The target is a HicB-like antitoxin domain-containing protein from the Patescibacteria group.

Target sequence: MELNLSYSLPVTIFKEGDAFVAYSPALDLSTAGLSEQDAKRMFEEATQLFFEELAEMGTTESVLTDLGWEKEAGVFQPPMVVQQSMMQVRV

Starting minibinder sequence: RRPPVYLFLFEDGRAVGNRALDPDARLEIDADGRARLTARASELGLPDDREVTLEGRAAPSSRPDVQVAEFRLRGVLYRAVQRVRN

Predicted starting complex, target first:
């Protein structure tokens, strides 16, 4: 398979009511947990299952390409994180 | 607490959404490979406030401790994935 054994992906954890939500734009994937650590564990599991499903469906390349991943030397790399910041926006 | 049902949504081979369903959701697969997913309609992208059951089929799993089923609704493929232990 054209994947590394592991990736370091950007994950934001925020609070929604009493739940903690982990989200990564690299996968457009979110999970919720009862604590920050629970949300992280759930996210790790969901990510493994997501890639396993792509492999079972034979759609890894098409799905990752749509998410902005690029193949470099035969191996997919996630979108590059250039900056993360808090921005003031007017509503 | 039950292991969550992870839902991955695909349309025309593209990933169009995902979520871990609320703990009340149930994924049941019988010995004949018939599958049922019971969840709140809003979690499936439908009008909210009711519980619905989708009918589908078991799908291959790469792991013996994980069950997988596919459901189709309005052109969207829902792949439901769940660890089968507490």

Every effect described here rests on a computed assessment of a modelled interface, so structures and outcomes alike are predictions, not measurements.

Round 1 tries P60K/V68W. The binder's loop residue Pro60 grazes target Glu56, and its strand residue Val68 rests against target Glu53. Is predicted binding weaker or stronger?

Prediction: Weaker. The variant has no reliable placement on the target. Tryptophan may be too bulky here, or the loop may need its rigid proline. The starting design remains the incumbent, the best so far.

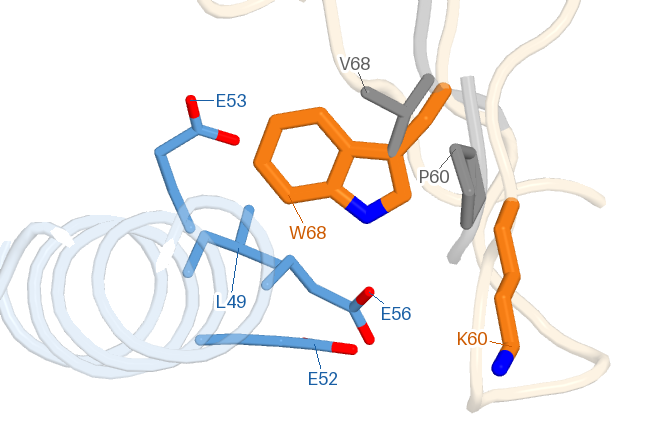
P60K/V68W near target Glu53 and Glu56, with old side chains gray, new ones orange and target residues blue. The close-ups each come from a single predicted structure, whose polar contacts are dashed; the description keeps to bonds found in a majority of the models.

Round 2 tries Y6W/F8Y/L77Y. On the binder's first strand, Tyr6 hydrogen-bonds to target Glu45 and the Met42 backbone while lying against Glu45, Ala46 and Leu49. Binder Phe8 meets target Leu49, Phe50 and Glu53, and binder Leu77 brushes Met57. Is this bad news for modelled binding?

Prediction: Yes, binding suffers. No dependable binding arrangement emerges. All three side chains grow, so crowding is plausible, though none can be singled out.

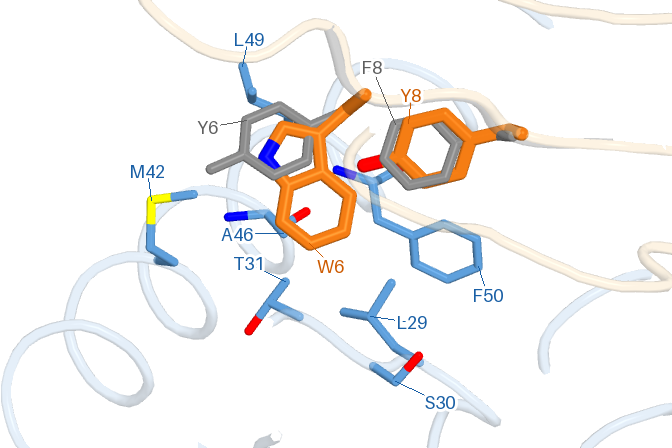
Y6W and F8Y, overlaid on the earlier pose, near target Met42, Leu49 and Phe50.

Round 3 tries A15L/A59V. Ala15, on the binder's second strand, hardly reaches target Val63, and loop residue Ala59 makes no lasting contact. Would one anticipate poorer binding than the incumbent's?

Prediction: No, one would anticipate better binding. Leu15 reaches target Phe50, while Val59 stays clear of the interface. Packing against target Glu53 passes from binder Phe8 to Arg79. The added hydrophobic contact is the likelier cause, although it is not tested alone. Both substitutions enter the incumbent.

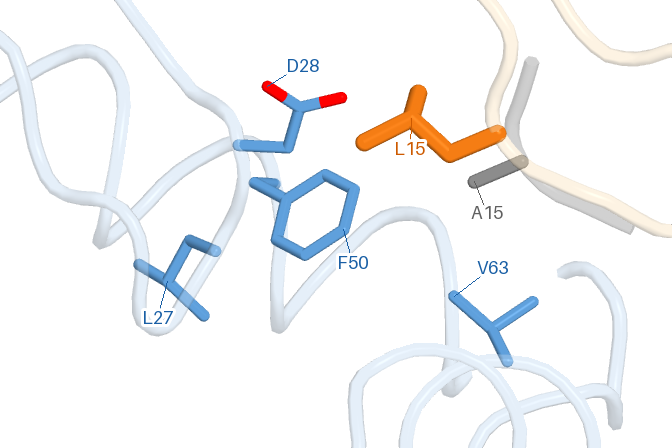
A15L near target Phe50 and Val63.

Round 4 tries F8Y/L15A. Binder Phe8 now lies against target Leu29 and Phe50, and binder Leu15 also touches Phe50. Should this count as a predicted gain of binding?

Prediction: No, it loses a great deal. The binder's position becomes uncertain. Shortening residue 15 while bringing a hydroxyl to the same nonpolar patch probably undermines the packing around target Phe50.

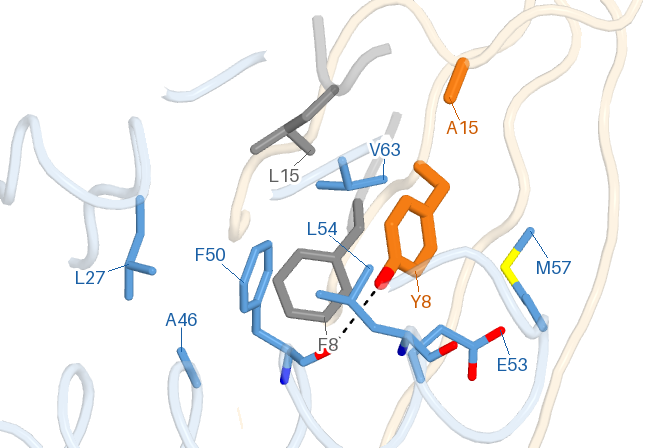
F8Y/L15A near target Phe50, Leu54 and Val63.

Round 5 tries P4A/F8Y. The binder's loop residue Pro4 sits on target Met42, and Phe8 contacts target Leu29 and Phe50. If the incumbent acquires this pair, which way would binding move?

Prediction: Downward, most likely, with no convincing pose. Every variant containing F8Y has lost ground, suggesting that a hydroxyl is hard to bury here, but other substitutions always accompany it.

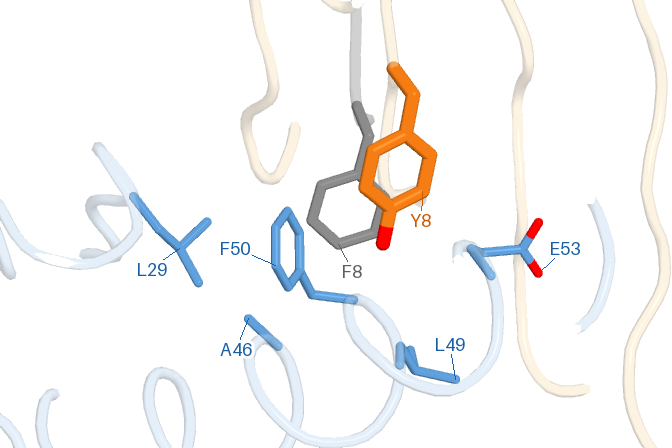
F8Y near target Leu29, Leu49 and Phe50.

Round 6 tries Y6L. Binder Tyr6 hydrogen-bonds to target Glu45 and leans on Glu45, Ala46 and Leu49. How does the variant's modelled binding compare with the incumbent's?

Prediction: It binds much more tightly. Leu6 gives up the hydrogen bond and settles against target Leu49 and Phe50 as the whole binder shifts. Binder Pro4 gains Glu45 and Ala46, and Phe8 regains Glu53. Meanwhile, binder Phe8, Phe10 and Arg14 lose target Leu29, Leu54 and Asp66, respectively. A smaller, wholly nonpolar side chain apparently seats the strand better against the target's helix, outweighing those losses. Y6L is carried forward.

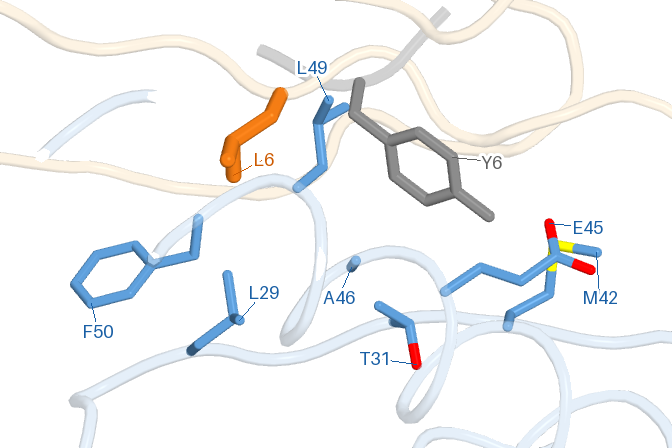
Y6L near target Glu45, Ala46, Leu49 and Phe50.

Round 7 tries L73K, at a binder strand position with no persistent target contact. Is predicted binding weaker or stronger?

Prediction: Neither. Lys73 also stays away from the target, which probably explains why the charge matters so little. The incumbent keeps Leu73.

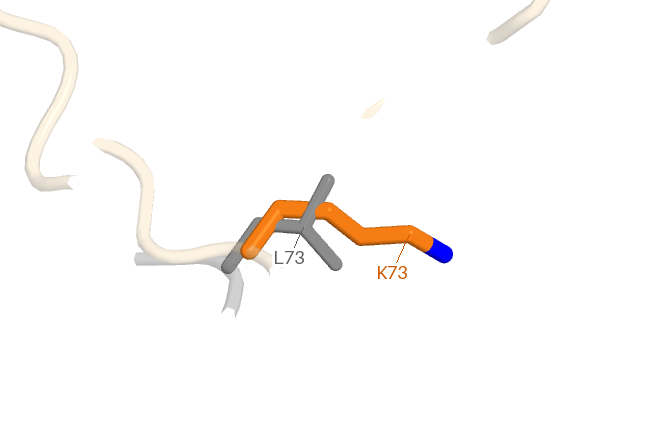
L73K, with no target residue close enough to draw.

Round 8 tries Q82L. Gln82, on a binder strand, only skims target Leu49. Does this spell trouble for modelled binding?

Prediction: Yes, binding drops. Leu82 touches Leu49 just as lightly, so the contacts do not explain the loss.

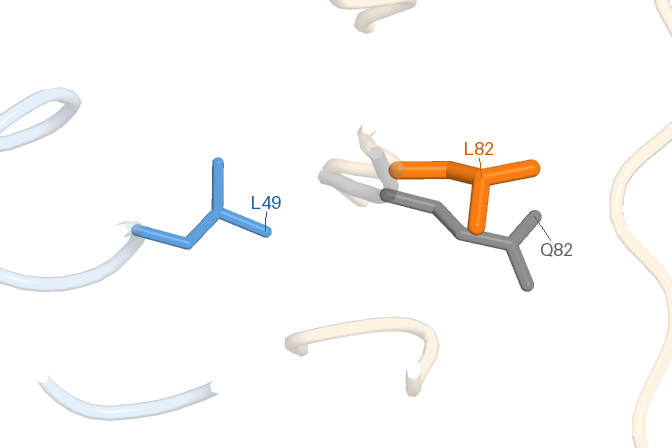
Q82L near target Leu49.

Round 9 tries P4K. Binder Pro4 now nestles against target Met42, Glu45 and Ala46. Would one expect the variant to bind less well than the incumbent?

Prediction: Yes, far weaker binding is expected. Lys4 retains only Met42 and forms no salt bridge with Glu45. Binder Asn18 gains hydrogen bonds to the backbone of target Leu27 and Asp28, but these do not compensate. Proline's compact ring seems to fit this helical surface better than a long, flexible, charged chain.

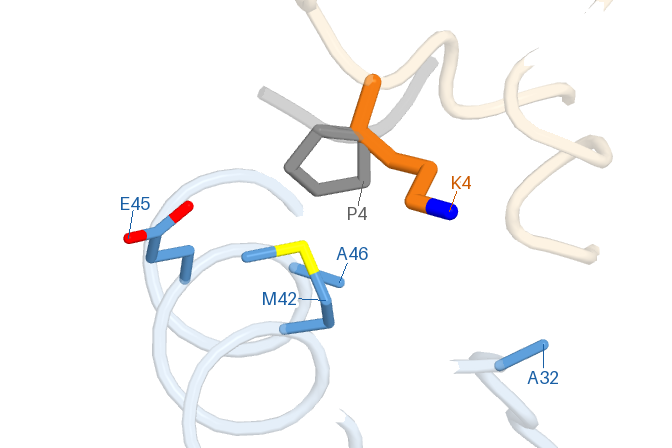
P4K near target Met42, Glu45 and Ala46.

Round 10 tries R2Q. Arg2, in the binder's N-terminal loop, makes glancing contact with target Met42. Is this a gain-of-binding variant in the model?

Prediction: No, the effect is about neutral. Gln2 is equally peripheral, suggesting that this charge contributes little. Arg2 stays.

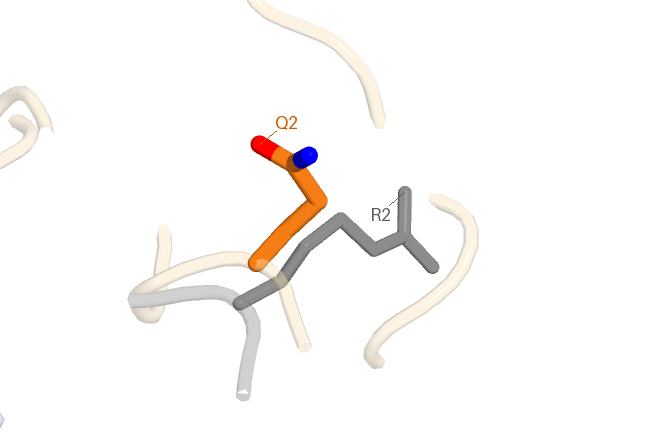
R2Q, with no target residue near enough to appear.

Round 11 tries L27F/L73K/V81A, all on binder strands. Leu27 and Leu73 have no regular target partners, while Val81 presses on target Leu49 and Glu53. In which direction would these move binding?

Prediction: Upward, most likely. Ala81 keeps only Glu53, and Phe27 and Lys73 remain off the interface. Binder Asn18 and Ala20 lose their packing on target Phe50 and Thr31, respectively. These lost contacts offer no clear explanation for the gain. L73K was neutral alone, so a closer fit at 81 or an internal effect of Phe27 is possible. All three join the incumbent.

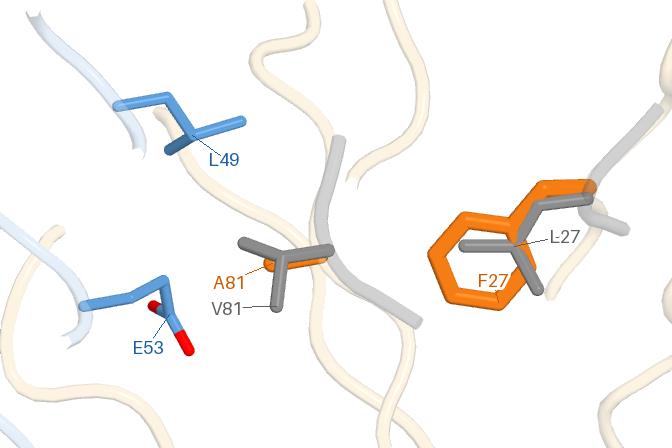
V81A and L27F, with target Leu49 and Glu53.

Round 12 tries L6I/N18M/V76Q. Binder Leu6 contacts target Leu49 and Phe50, Asn18 lightly touches target Leu27, Asp28 and Phe50, and Val76 has no steady partner. How would this variant bind relative to the incumbent?

Prediction: It binds more weakly. Ile6 trades Phe50 for Ala46, Met18 reaches target Phe50, Val63 and Leu67, and Gln76 stays out of contact. Binder Pro4 loses Met42 and Glu45, and binder Pro23 loses Ala32. Isoleucine's branching or methionine's length may unseat the binder, costing more than the new hydrophobic contacts supply.

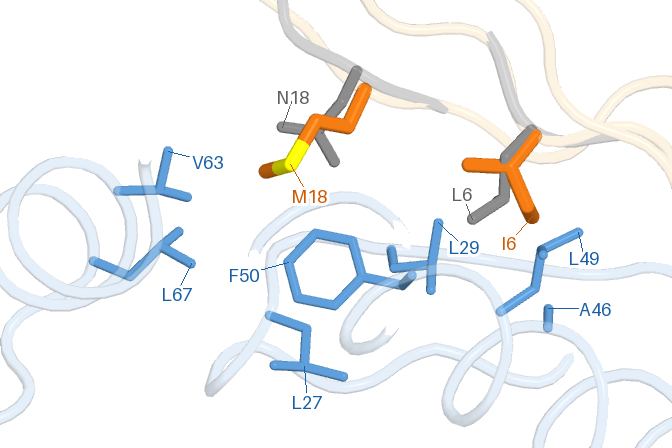
L6I and N18M near target Leu49, Phe50, Val63 and Leu67.

Round 13 tries P4N/L6F/R83Y. Binder Pro4 covers target Met42, Glu45 and Ala46, Leu6 meets Leu49 and Phe50, and binder Arg83 forms a salt bridge with target Glu52. Is the modelled interaction weaker or stronger?

Prediction: Much weaker, and no trustworthy pose remains. Losing the proline, enlarging residue 6 and removing a charge pair could each contribute.

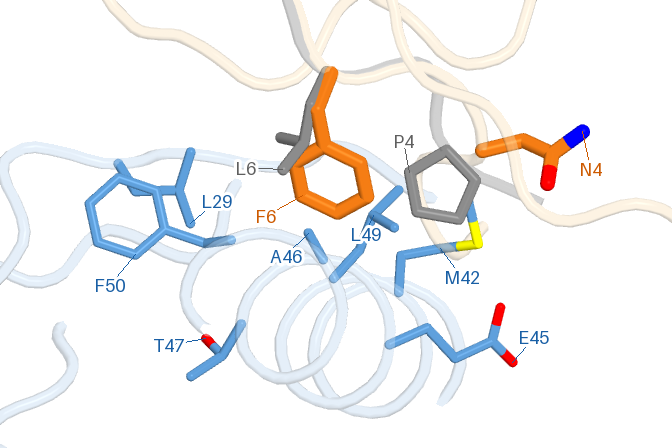
P4N and L6F, overlaid on the earlier pose, near target Met42, Ala46, Leu49 and Phe50.

Round 14 tries A20S. Ala20, on the binder's second strand, sits just within reach of target Leu29, Ser30, Thr31 and Ala46. Is this bad news for predicted binding?

Prediction: Yes, binding suffers badly, even though Ser20 packs against Thr31 and binder Phe8 picks up target Leu54. The contacts do not account for the drop. One possibility is that the hydroxyl sheds water in this tight space without finding a hydrogen-bond partner.

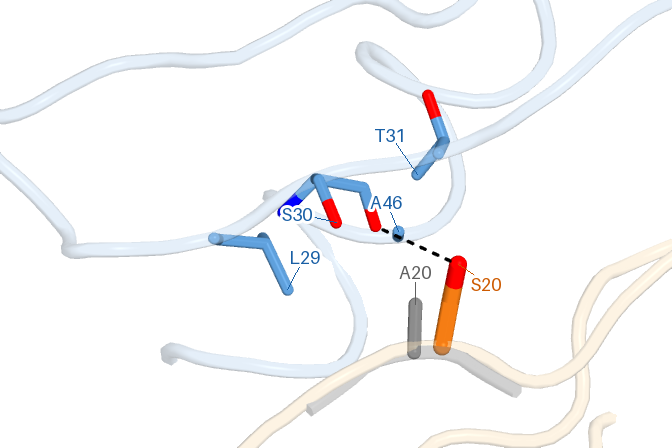
A20S near target Leu29, Ser30, Thr31 and Ala46.

Round 15 tries R2W/R79F. Binder Arg2 grazes target Met42, while strand residue Arg79 pairs with target Glu53 and lies along Met57. Would one anticipate weaker binding than the incumbent's?

Prediction: Yes, much weaker binding is anticipated. Trp2 remains marginal, Phe79 makes no sustained contact, and binder Pro4 loses Met42. Since position 2 tolerated glutamine, the missing salt bridge is the stronger suspect, though tryptophan's bulk could also disturb the loop.

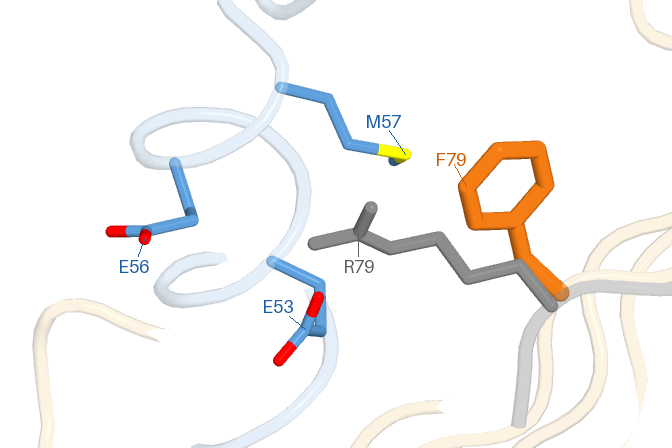
R79F near target Glu53, Glu56 and Met57.

Round 16 tries R1K/R79Y/A81H. Binder Arg1 rests on target Leu34 and Asp38, forming a salt bridge with the latter. Arg79 engages target Glu53 and Met57, and Ala81 touches Glu53. Should we expect a gain of binding?

Prediction: No, the loss is large, and the binder cannot be placed with confidence. Lysine preserves the charge at 1, so the likelier causes are the lost arginine at 79 and crowding by His81, although neither is isolated.

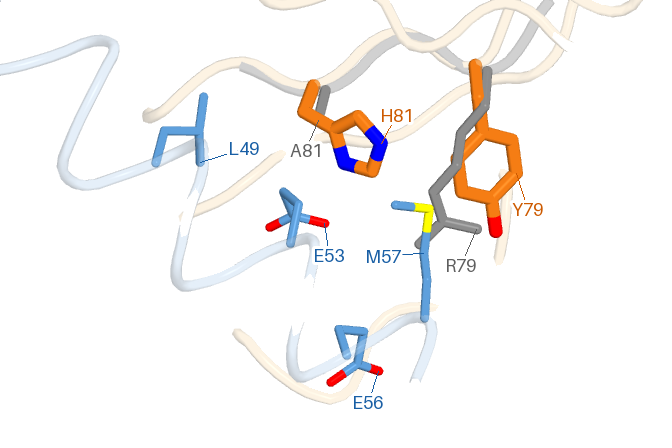
R79Y and A81H near target Leu49, Glu53, Glu56 and Met57.

Round 17 tries L6D. Binder Leu6 lies against target Leu49 and Phe50. If the incumbent takes this substitution, where would binding go?

Prediction: Sharply downward, most likely, with no credible pose. Aspartate would put a negative charge against nonpolar side chains on an already acidic helix, which is probably costly.

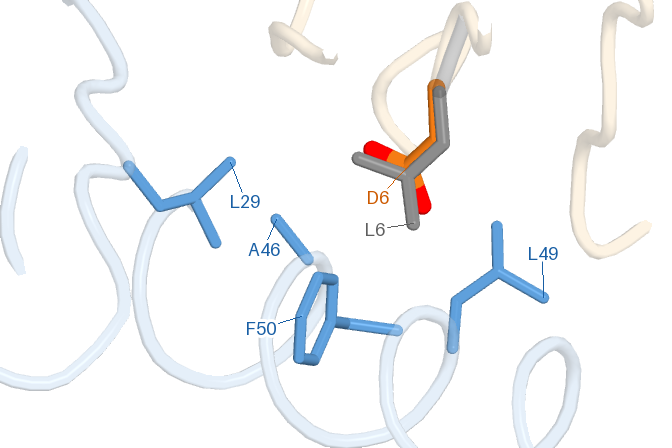
L6D, overlaid on the earlier pose, near target Leu29, Ala46, Leu49 and Phe50.

The best design overall is the incumbent from round 11, carrying Y6L/A15L/L27F/A59V/L73K/V81A. Its interface is confidently modelled, and it is predicted to bind far better than the starting design.

Final sequence: RRPPVLLFLFEDGRLVGNRALDPDARFEIDADGRARLTARASELGLPDDREVTLEGRAVPSSRPDVQVAEFRKRGVLYRAAQRVRN

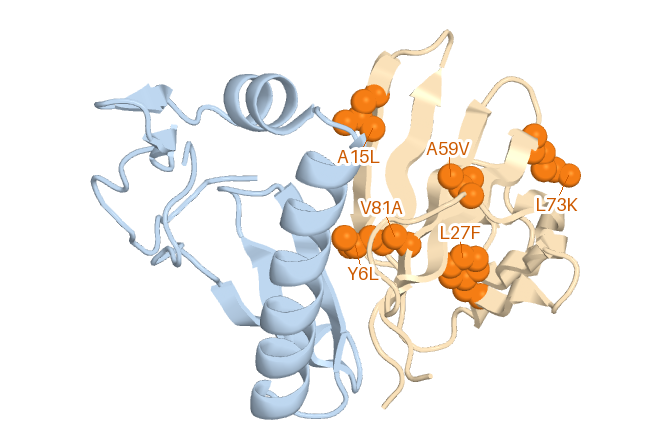
The final complex, with the target pale blue, the binder pale orange and side chains that differ from the start as orange spheres.

The predictions favor a binder that lays well-fitted nonpolar side chains along the target's helical surface. The clearest preferences, each supported by single substitutions, are leucine at binder position 6 against target Leu49 and Phe50, proline at 4 against Met42, Glu45 and Ala46, and alanine at 20 near Thr31. Binder Phe8 extends this patch across target Phe50, Glu53 and Met57, with Phe10 on Met57, Leu15 on Val63 and Val66 on Leu49. Alanine appears to suit position 81, beside Glu53, though that evidence comes from combined substitutions.

Around this patch, the favored design meets the target's acidic residues with arginines. Binder Arg79 pairs with Glu53, Arg83 with Glu52, Arg1 with Asp38, and Arg63 with Glu52, Glu53 and Glu56, while binder Ser62 hydrogen-bonds to Glu56. The predictions argue against tyrosine or aspartate at 6, lysine at 4, serine at 20 and leucine at 82. Less directly, they discourage tyrosine at 8, bulky rings at 68 or 81, and aromatic replacements for Arg79 or Arg83.